# Fitting a Nanobody to a DUF4258 Domain

The target was a DUF4258 domain-containing protein from *Haliscomenobacter*, and the sequence shown may be only one domain of it. The binder was a nanobody, a single antibody domain that contacts its target mainly through loops called CDRs. Residues in both chains are numbered sequentially from the first one shown.

Target sequence: MPKVVISGHAREQMEERGITEEIVFSIIENPQQTIAQGENKLIYQSIWYFEDEGKDFLVRVFVNIVKIPNLVITVYLTSKVEKYWRNEN

Starting nanobody: QVQLVESGGGLVQPGGSLRLSCAASGFAFSSHIMSWVRQAPGEGFEWVSSISKDGTIDDGDSAKGRFTTSRDDAKNTLYLQMSNLQPEDTGVYYCATEKEYGFIYFIDSWGQGTQVTVSS

The structures were modeled, and every change in binding was likewise a prediction, not a measurement.

In the starting model, the nanobody's long CDR3 loop lay between two parts of the target. On one side was the target's first strand, Met1 to Ile6, where binder residues Tyr105 and Ile107 made backbone-to-backbone hydrogen bonds. On the other were helical residues, including the acidic Glu21, Glu22 and Glu29 and the greasy Phe25 and Ile28. Binder Tyr101, Ile104 and Phe106 packed against this helical side, and binder Lys99 formed a salt bridge with target Glu21. Binder Glu98 paired with target Lys3, while the framework residues Phe45 and Trp47 rested on the target loop around Ile68 and Pro69.

Each mutant below was compared with the parent, meaning the best design up to that point.

## The two ends of the CDR3 contact

The first mutant carried two changes, Tyr101Thr and Gly102Asn, and together they were likely a setback, with a large predicted loss. In the parent, Tyr101 packed on target Glu22, Phe25 and Ser26 and hydrogen-bonded to Ser26, while Gly102 only grazed Glu29. The model could not place the altered residues with confidence. Threonine is smaller than tyrosine and has no aromatic ring, which may have cost contact with Phe25. The parent was kept.

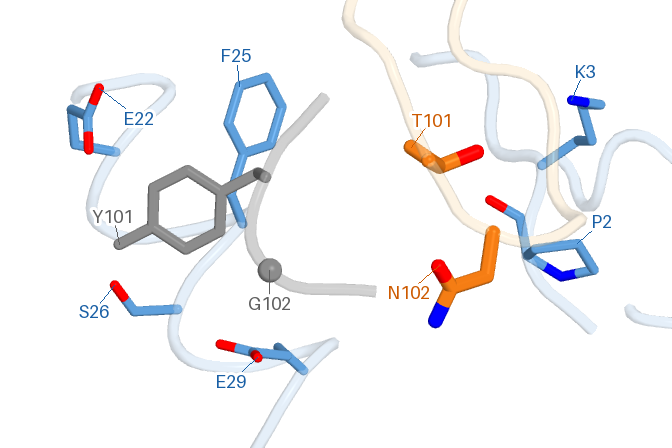
Tyr101Thr and Gly102Asn laid onto the earlier pose, near target Pro2, Lys3, Glu22, Phe25, Ser26 and Glu29. These views use one predicted model apiece and draw its polar contacts as dashes; the text follows the consensus of the predictions, so the two can differ.

The next mutant paired Ser50Glu, in CDR2, with Ile107Leu, near the end of CDR3. The pair was a large predicted loss for binding. Ser50 had lightly touched target Lys3; Ile107 had packed on Pro69 and joined backbones with Val4. Neither new residue settled into a reliable position. Leucine is as greasy as isoleucine but branches differently, so shape may have mattered, though the pairing hides which change did the harm. The parent stayed in place.

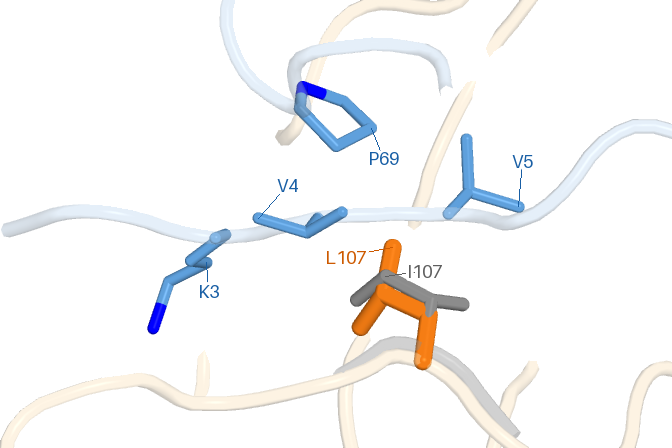
Ile107Leu beside target Lys3, Val4, Val5 and Pro69.

Grafting Tyr101Trp and Gly102Glu onto the parent was predicted to loosen its grip on the target, by a plain margin. Trp101 still packed on target Glu22 and Phe25, but its hydrogen bond moved from Ser26 to Glu29. Glu102 brought a negative charge close to Glu29, also negative, and binder Lys99 lost its salt bridge with Glu21. Repulsion between like charges may have contributed. The mutant was set aside.

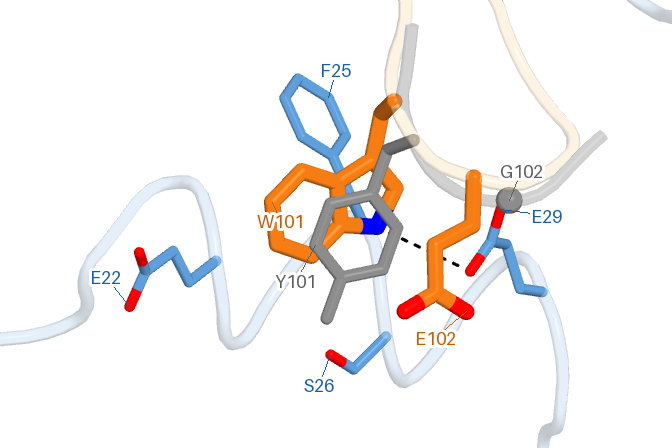
Tyr101Trp and Gly102Glu near target Glu22, Phe25, Ser26 and Glu29.

Once Phe106Tyr and Ile107Asp were in the sequence, affinity was predicted to be much lower. Phe106 had packed on target Val4, Phe25 and Ile28, and Ile107 on Pro69, with its backbone bonded to Val4. The model gave no dependable placement for either replacement. A charged aspartate is a poor substitute for a greasy isoleucine beside proline, which may explain part of the loss. The parent was unchanged.

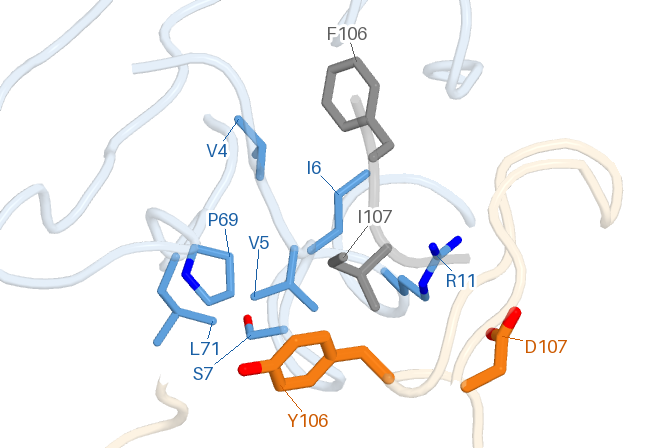
Phe106Tyr and Ile107Asp laid onto the earlier pose, near target Val4, Val5, Ile6, Ser7, Arg11, Pro69 and Leu71.

What was modeled next was a single change, Ile107Lys, and it appeared to impair binding to the target severely. The parent's isoleucine packed on Pro69 and shared a backbone hydrogen bond with Val4; the lysine could not be positioned with any certainty. Here no second change clouded the reading. Lysine is long enough to reach, but its charge probably suited this greasy contact badly. The parent was retained.

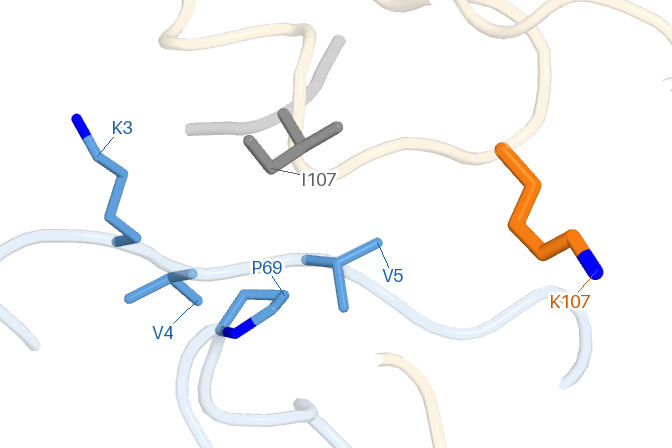
Ile107Lys laid onto the earlier pose, beside target Lys3, Val4, Val5 and Pro69.

## The middle and flanks of CDR3

Ile104Leu, in the middle of CDR3, was likely a wash, with predicted binding about the same. The isoleucine had packed on target Pro2, Val4, Ile28 and Glu29, and the leucine kept all of these but Val4. The two side chains are similar in size and greasiness, which probably accounts for the small effect. With nothing gained, the parent kept its isoleucine.

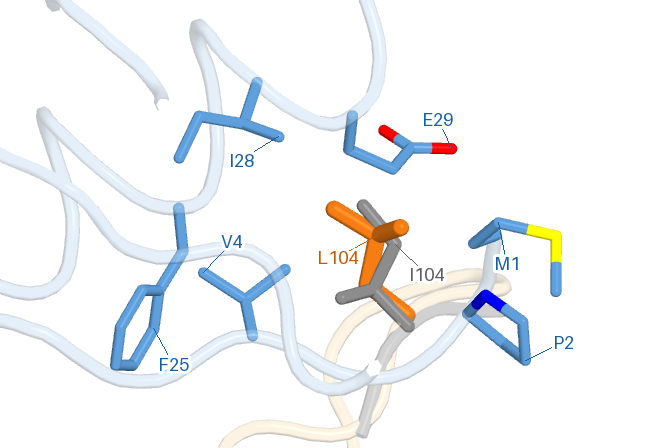
Ile104Leu among target Met1, Pro2, Val4, Phe25, Ile28 and Glu29.

The mutant with Ser52Asp, in CDR2, and Asp108Thr, at the end of CDR3, was a plain gain for predicted binding. Position 52 had no steady contact before or after. Asp108 had sat near target Glu21, negative beside negative; the neutral Thr108 only brushed Arg11. Relief of that repulsion may have helped, even though binder Lys99 lost its salt bridge with Glu21. The two changes were not separated. Both were carried forward in a new parent.

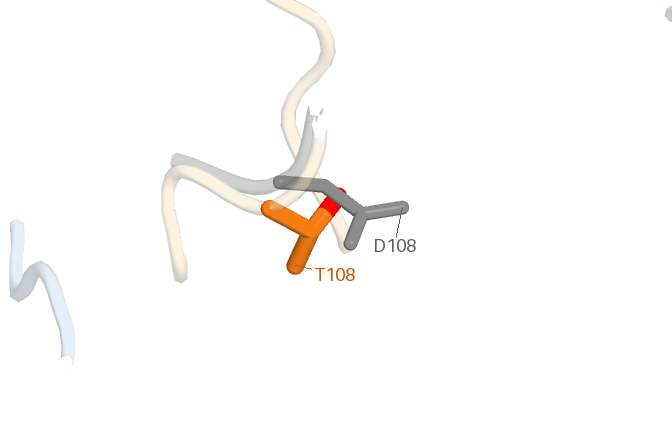
Asp108Thr, with no target residue close enough to be drawn.

Grafting Glu98Tyr onto the parent was predicted to loosen its grip on the target badly. Glu98, at the start of CDR3, had packed on target Lys3 and formed a salt bridge with it. The tyrosine had no trustworthy placement. It offers an aromatic ring but no negative charge, so the loss of the charge pair with Lys3 is a likely cause. The parent kept Glu98.

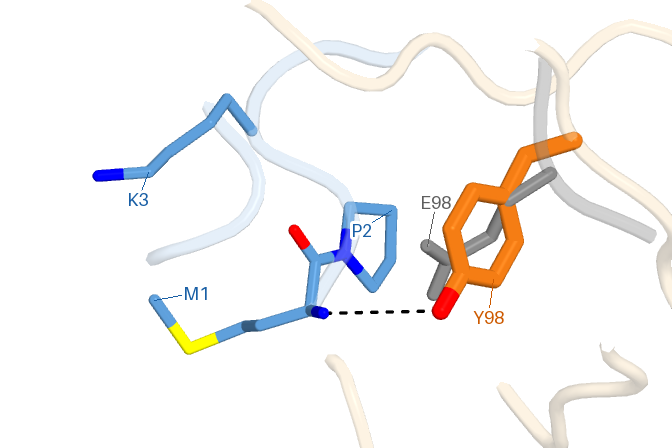
Glu98Tyr near target Met1, Pro2 and Lys3.

Once Phe106Trp and Ile107His were both in the sequence, affinity was predicted to be far lower. The parent's Phe106 packed on target Val4, Phe25 and Ile28; its Ile107 packed on Pro69 and was joined to Val4 through the backbone. The model was unsure where either new side chain belonged. Tryptophan is bulkier than phenylalanine, and histidine more polar than isoleucine, so either might have disturbed the fit. The parent was kept.

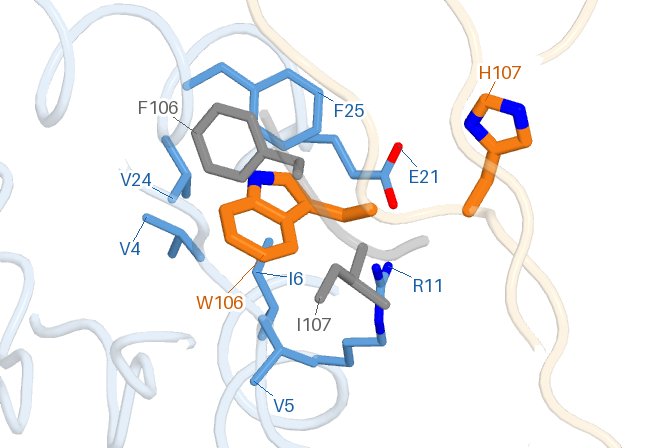
Phe106Trp and Ile107His laid onto the earlier pose, near target Val4, Val5, Ile6, Arg11, Glu21, Val24 and Phe25.

What was modeled next was Ile107Arg alone, and it appeared to impair binding to the target by a large margin. Again the parent's greasy contact with Pro69 and backbone bond to Val4 were at stake, and again the replacement lacked a clear position. Arginine is large and positively charged, so the likely problem was the one suggested for lysine: charge where a greasy side chain had been. The parent did not change.

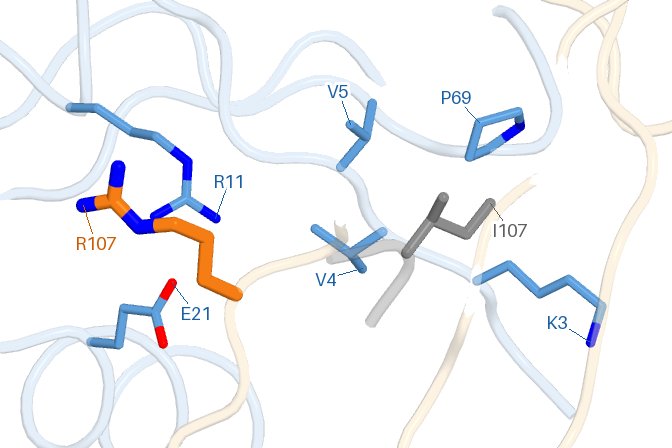
Ile107Arg laid onto the earlier pose, near target Lys3, Val4, Val5, Arg11, Glu21 and Pro69.

## Facing the target's helices

Phe106Leu, late in CDR3, was likely an improvement, and a plain one by prediction. Phe106 had packed on target Val4, Phe25 and Ile28, whereas Leu106 packed on Val5, Ile6, Glu21 and Phe25. Nearby, binder Lys99 regained its salt bridge with Glu21, and Tyr101 gained a hydrogen bond to the same glutamate. A smaller side chain that stayed greasy may have fitted better here. Leu106 was carried into the new parent.

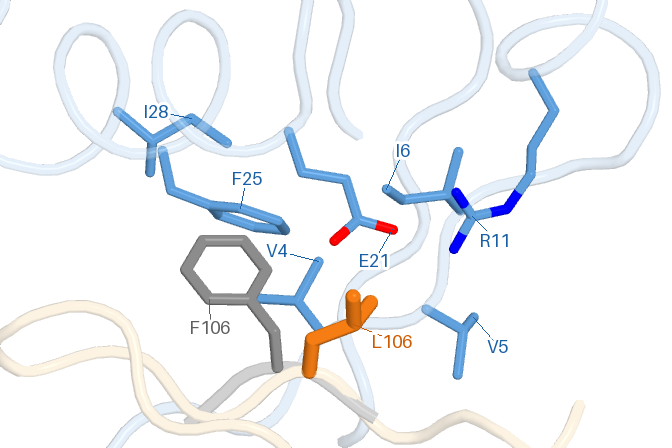
Phe106Leu among target Val4, Val5, Ile6, Arg11, Glu21, Phe25 and Ile28.

The mutant with Lys99Arg and Gly102Lys was a large predicted loss for binding. On paper its contacts looked favorable: Arg99 formed salt bridges with target Glu21 and Glu22, and the backbone of Lys102 hydrogen-bonded to Glu29. But Tyr101 stopped packing on Glu21, Ile104 on Ile28, and Leu106 on Val5. These losses may have contributed, yet the contacts do not fully explain so large a drop. The parent was retained.

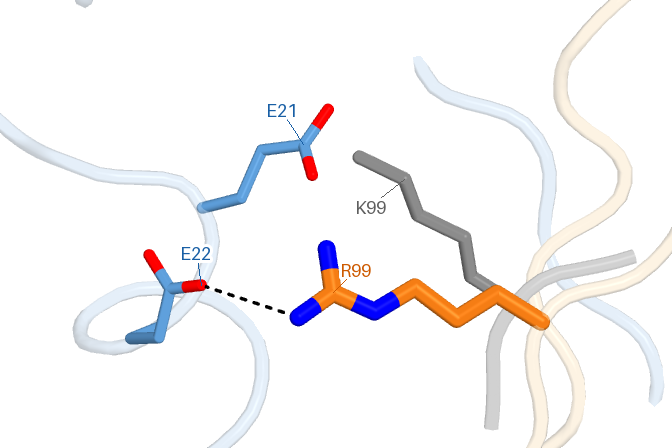
Lys99Arg near target Glu21 and Glu22.

Grafting Tyr101Gly onto the parent was predicted to loosen its grip on the target greatly. Tyr101 had packed on target Glu21, Glu22 and Phe25 and hydrogen-bonded to Glu21. Glycine, which has no side chain to offer, was not placed reliably. Losing the whole aromatic side chain probably removed much of what held this part of CDR3. The parent kept its tyrosine.

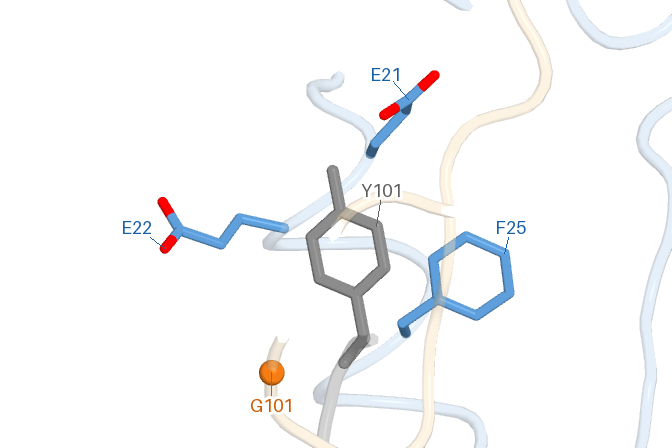
Tyr101Gly laid onto the earlier pose, beside target Glu21, Glu22 and Phe25.

Once Ile104Tyr was in the sequence, affinity was predicted to be plainly higher. The isoleucine had packed on target Val4, Phe25, Ile28 and Glu29; the tyrosine kept all of these and added Pro2. The larger aromatic side chain probably covered more of the greasy surface between strand and helix. Tyr104 became part of the new parent.

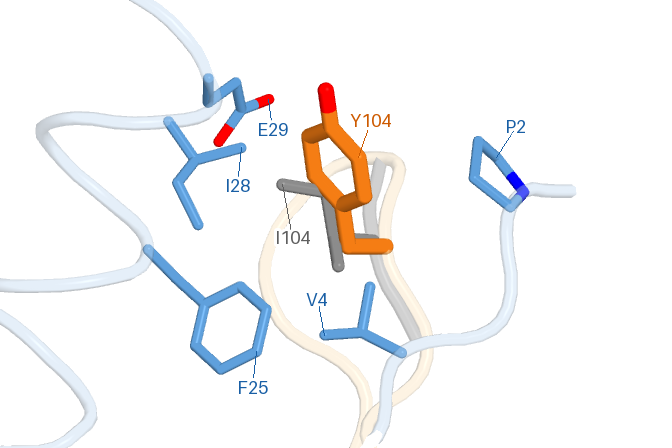
Ile104Tyr among target Pro2, Val4, Phe25, Ile28 and Glu29.

What was modeled next was Gly102Asp, and it appeared to leave binding to the target about the same. The backbone of Asp102 hydrogen-bonded to target Glu29, but its negative side chain lay near that residue's own negative charge. Tyr101 also gave up its packing on Glu21 and Glu22, while Tyr105 gained contact with Lys3 and Leu106 with Val4. Gains and losses may simply have offset each other. The parent kept Gly102.

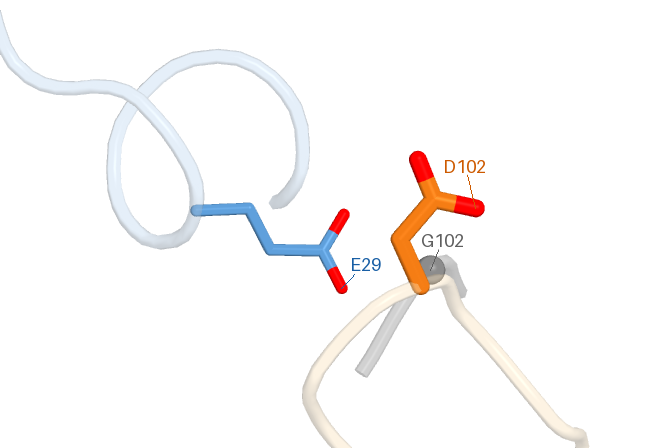
Gly102Asp beside target Glu29.

Tyr101Lys was likely a setback, and a severe one by prediction. The lysine formed salt bridges with target Glu21 and Glu22 and still packed on Glu21 and Phe25. However, binder Lys99 lost its own salt bridge with Glu21, and Leu106 no longer packed there. The new charge pairs probably did not make up for the missing aromatic ring. The parent was kept.

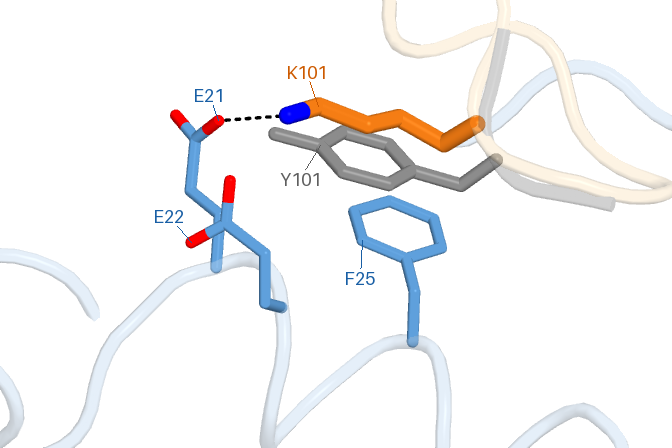
Tyr101Lys near target Glu21, Glu22 and Phe25.

## From CDR2 to the end of CDR3

The mutant with Asp58Glu, in CDR2, and Phe103Thr, in CDR3, was a plain gain for predicted binding. Asp58 had barely reached target Lys3; Glu58 formed a salt bridge with it and a hydrogen bond to the backbone of Met1. Thr103 kept Phe103's packing and backbone hydrogen bond to Glu29 and added a side-chain hydrogen bond. The longer acid and the polar threonine may each have helped, but they were not tested apart. Both entered the new parent.

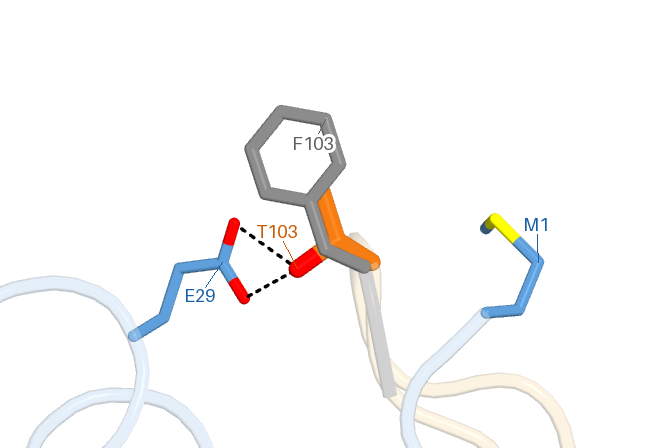
Phe103Thr near target Met1 and Glu29.

Grafting Gly102Gln and Leu106Glu onto the parent was predicted to loosen its grip on the target heavily. Leu106 had packed on target Val5, Ile6, Glu21 and Phe25, while Gly102 had only skimmed Glu29. Neither substitute found a convincing position. Glutamate would put a negative charge in a greasy site close to Glu21, a likely source of trouble, though the glutamine may also have played a part. The parent remained.

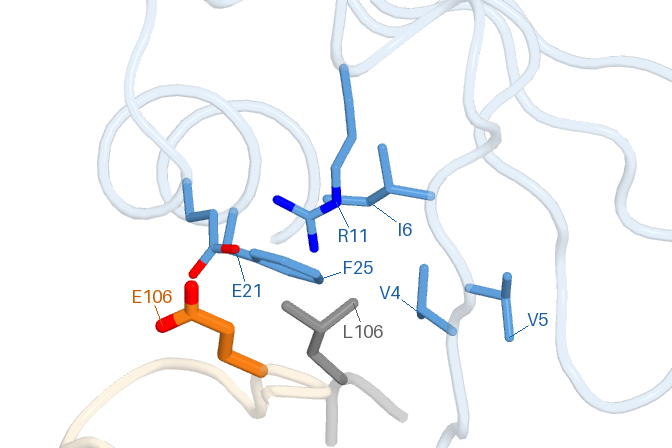
Leu106Glu laid onto the earlier pose, among target Val4, Val5, Ile6, Arg11, Glu21 and Phe25.

Once Ile107Ala was in the sequence, affinity was predicted to be far lower. Ile107 had packed on target Lys3 and Pro69 while its backbone bonded to Val4. Alanine, though uncharged, was not placed with confidence. It is much smaller than isoleucine, so lost packing is the likely reason. The parent kept Ile107.

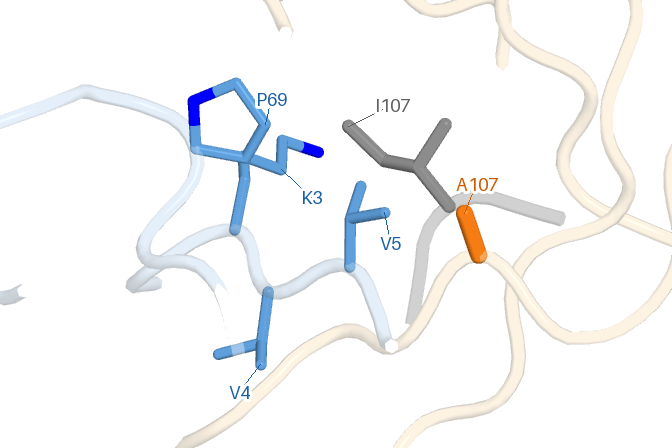
Ile107Ala beside target Lys3, Val4, Val5 and Pro69.

## The best design

The best design was therefore the parent carrying Ser52Asp, Asp58Glu, Phe103Thr, Ile104Tyr, Phe106Leu and Asp108Thr. Its predicted binding was far better than that of the starting nanobody, and its modeled interface was confident.

Best nanobody: QVQLVESGGGLVQPGGSLRLSCAASGFAFSSHIMSWVRQAPGEGFEWVSSIDKDGTIEDGDSAKGRFTTSRDDAKNTLYLQMSNLQPEDTGVYYCATEKEYGTYYLITSWGQGTQVTVSS

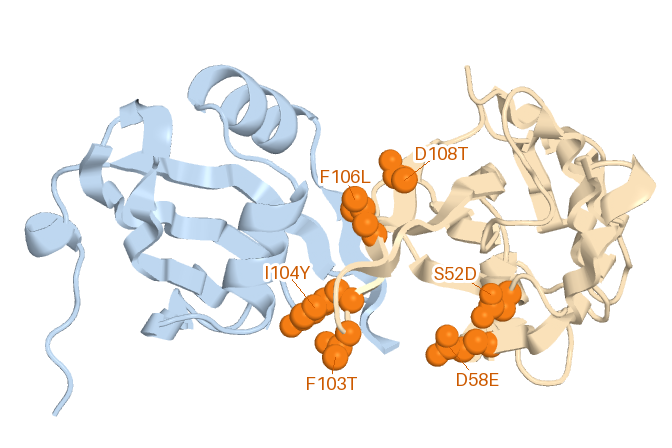
The whole complex, with the target in pale blue, the binder in pale orange, and the side chains that differ from the start as orange spheres.

## What this target wants from a binder

The predictions favor a CDR3 that fills the space between the target's first strand and its helical side with well-chosen greasy and aromatic side chains. Position 107 was the least forgiving. Lysine, arginine and alanine each failed there alone, and leucine, aspartate and histidine failed alongside other changes. Isoleucine is the choice to keep, next to Pro69 and Val4.

Position 101 favors tyrosine, facing Glu21, Glu22 and Phe25. Glycine and lysine were both predicted to be costly alone, so neither an empty site nor a positive charge replaced the ring. Tryptophan remains uncertain, because it was tried only with Gly102Glu. Position 104 tolerated leucine and gained from tyrosine, which suggests a broad aromatic side chain. Position 106 did best with leucine; tyrosine, tryptophan and glutamate fared badly there, but always with a partner change.

Charge works best where it meets its opposite. Glu98 should stay opposite Lys3, and Glu58 probably strengthens the same area. Lys99 suits Glu21, and the case against arginine there is clouded by Gly102Lys. Negative charge near the target's glutamates looks risky, as the gain that included Asp108Thr hints, although Gly102Asp was neutral. Gly102 itself is best left alone, since no replacement helped. Threonine at 103 is a reasonable choice beside Glu29, with the reservation that it arrived together with Glu58.

The broader lesson is that added contacts do not guarantee better predicted binding. New salt bridges accompanied two of the large losses, so a new charge pair is best judged by what happens to the packing around it.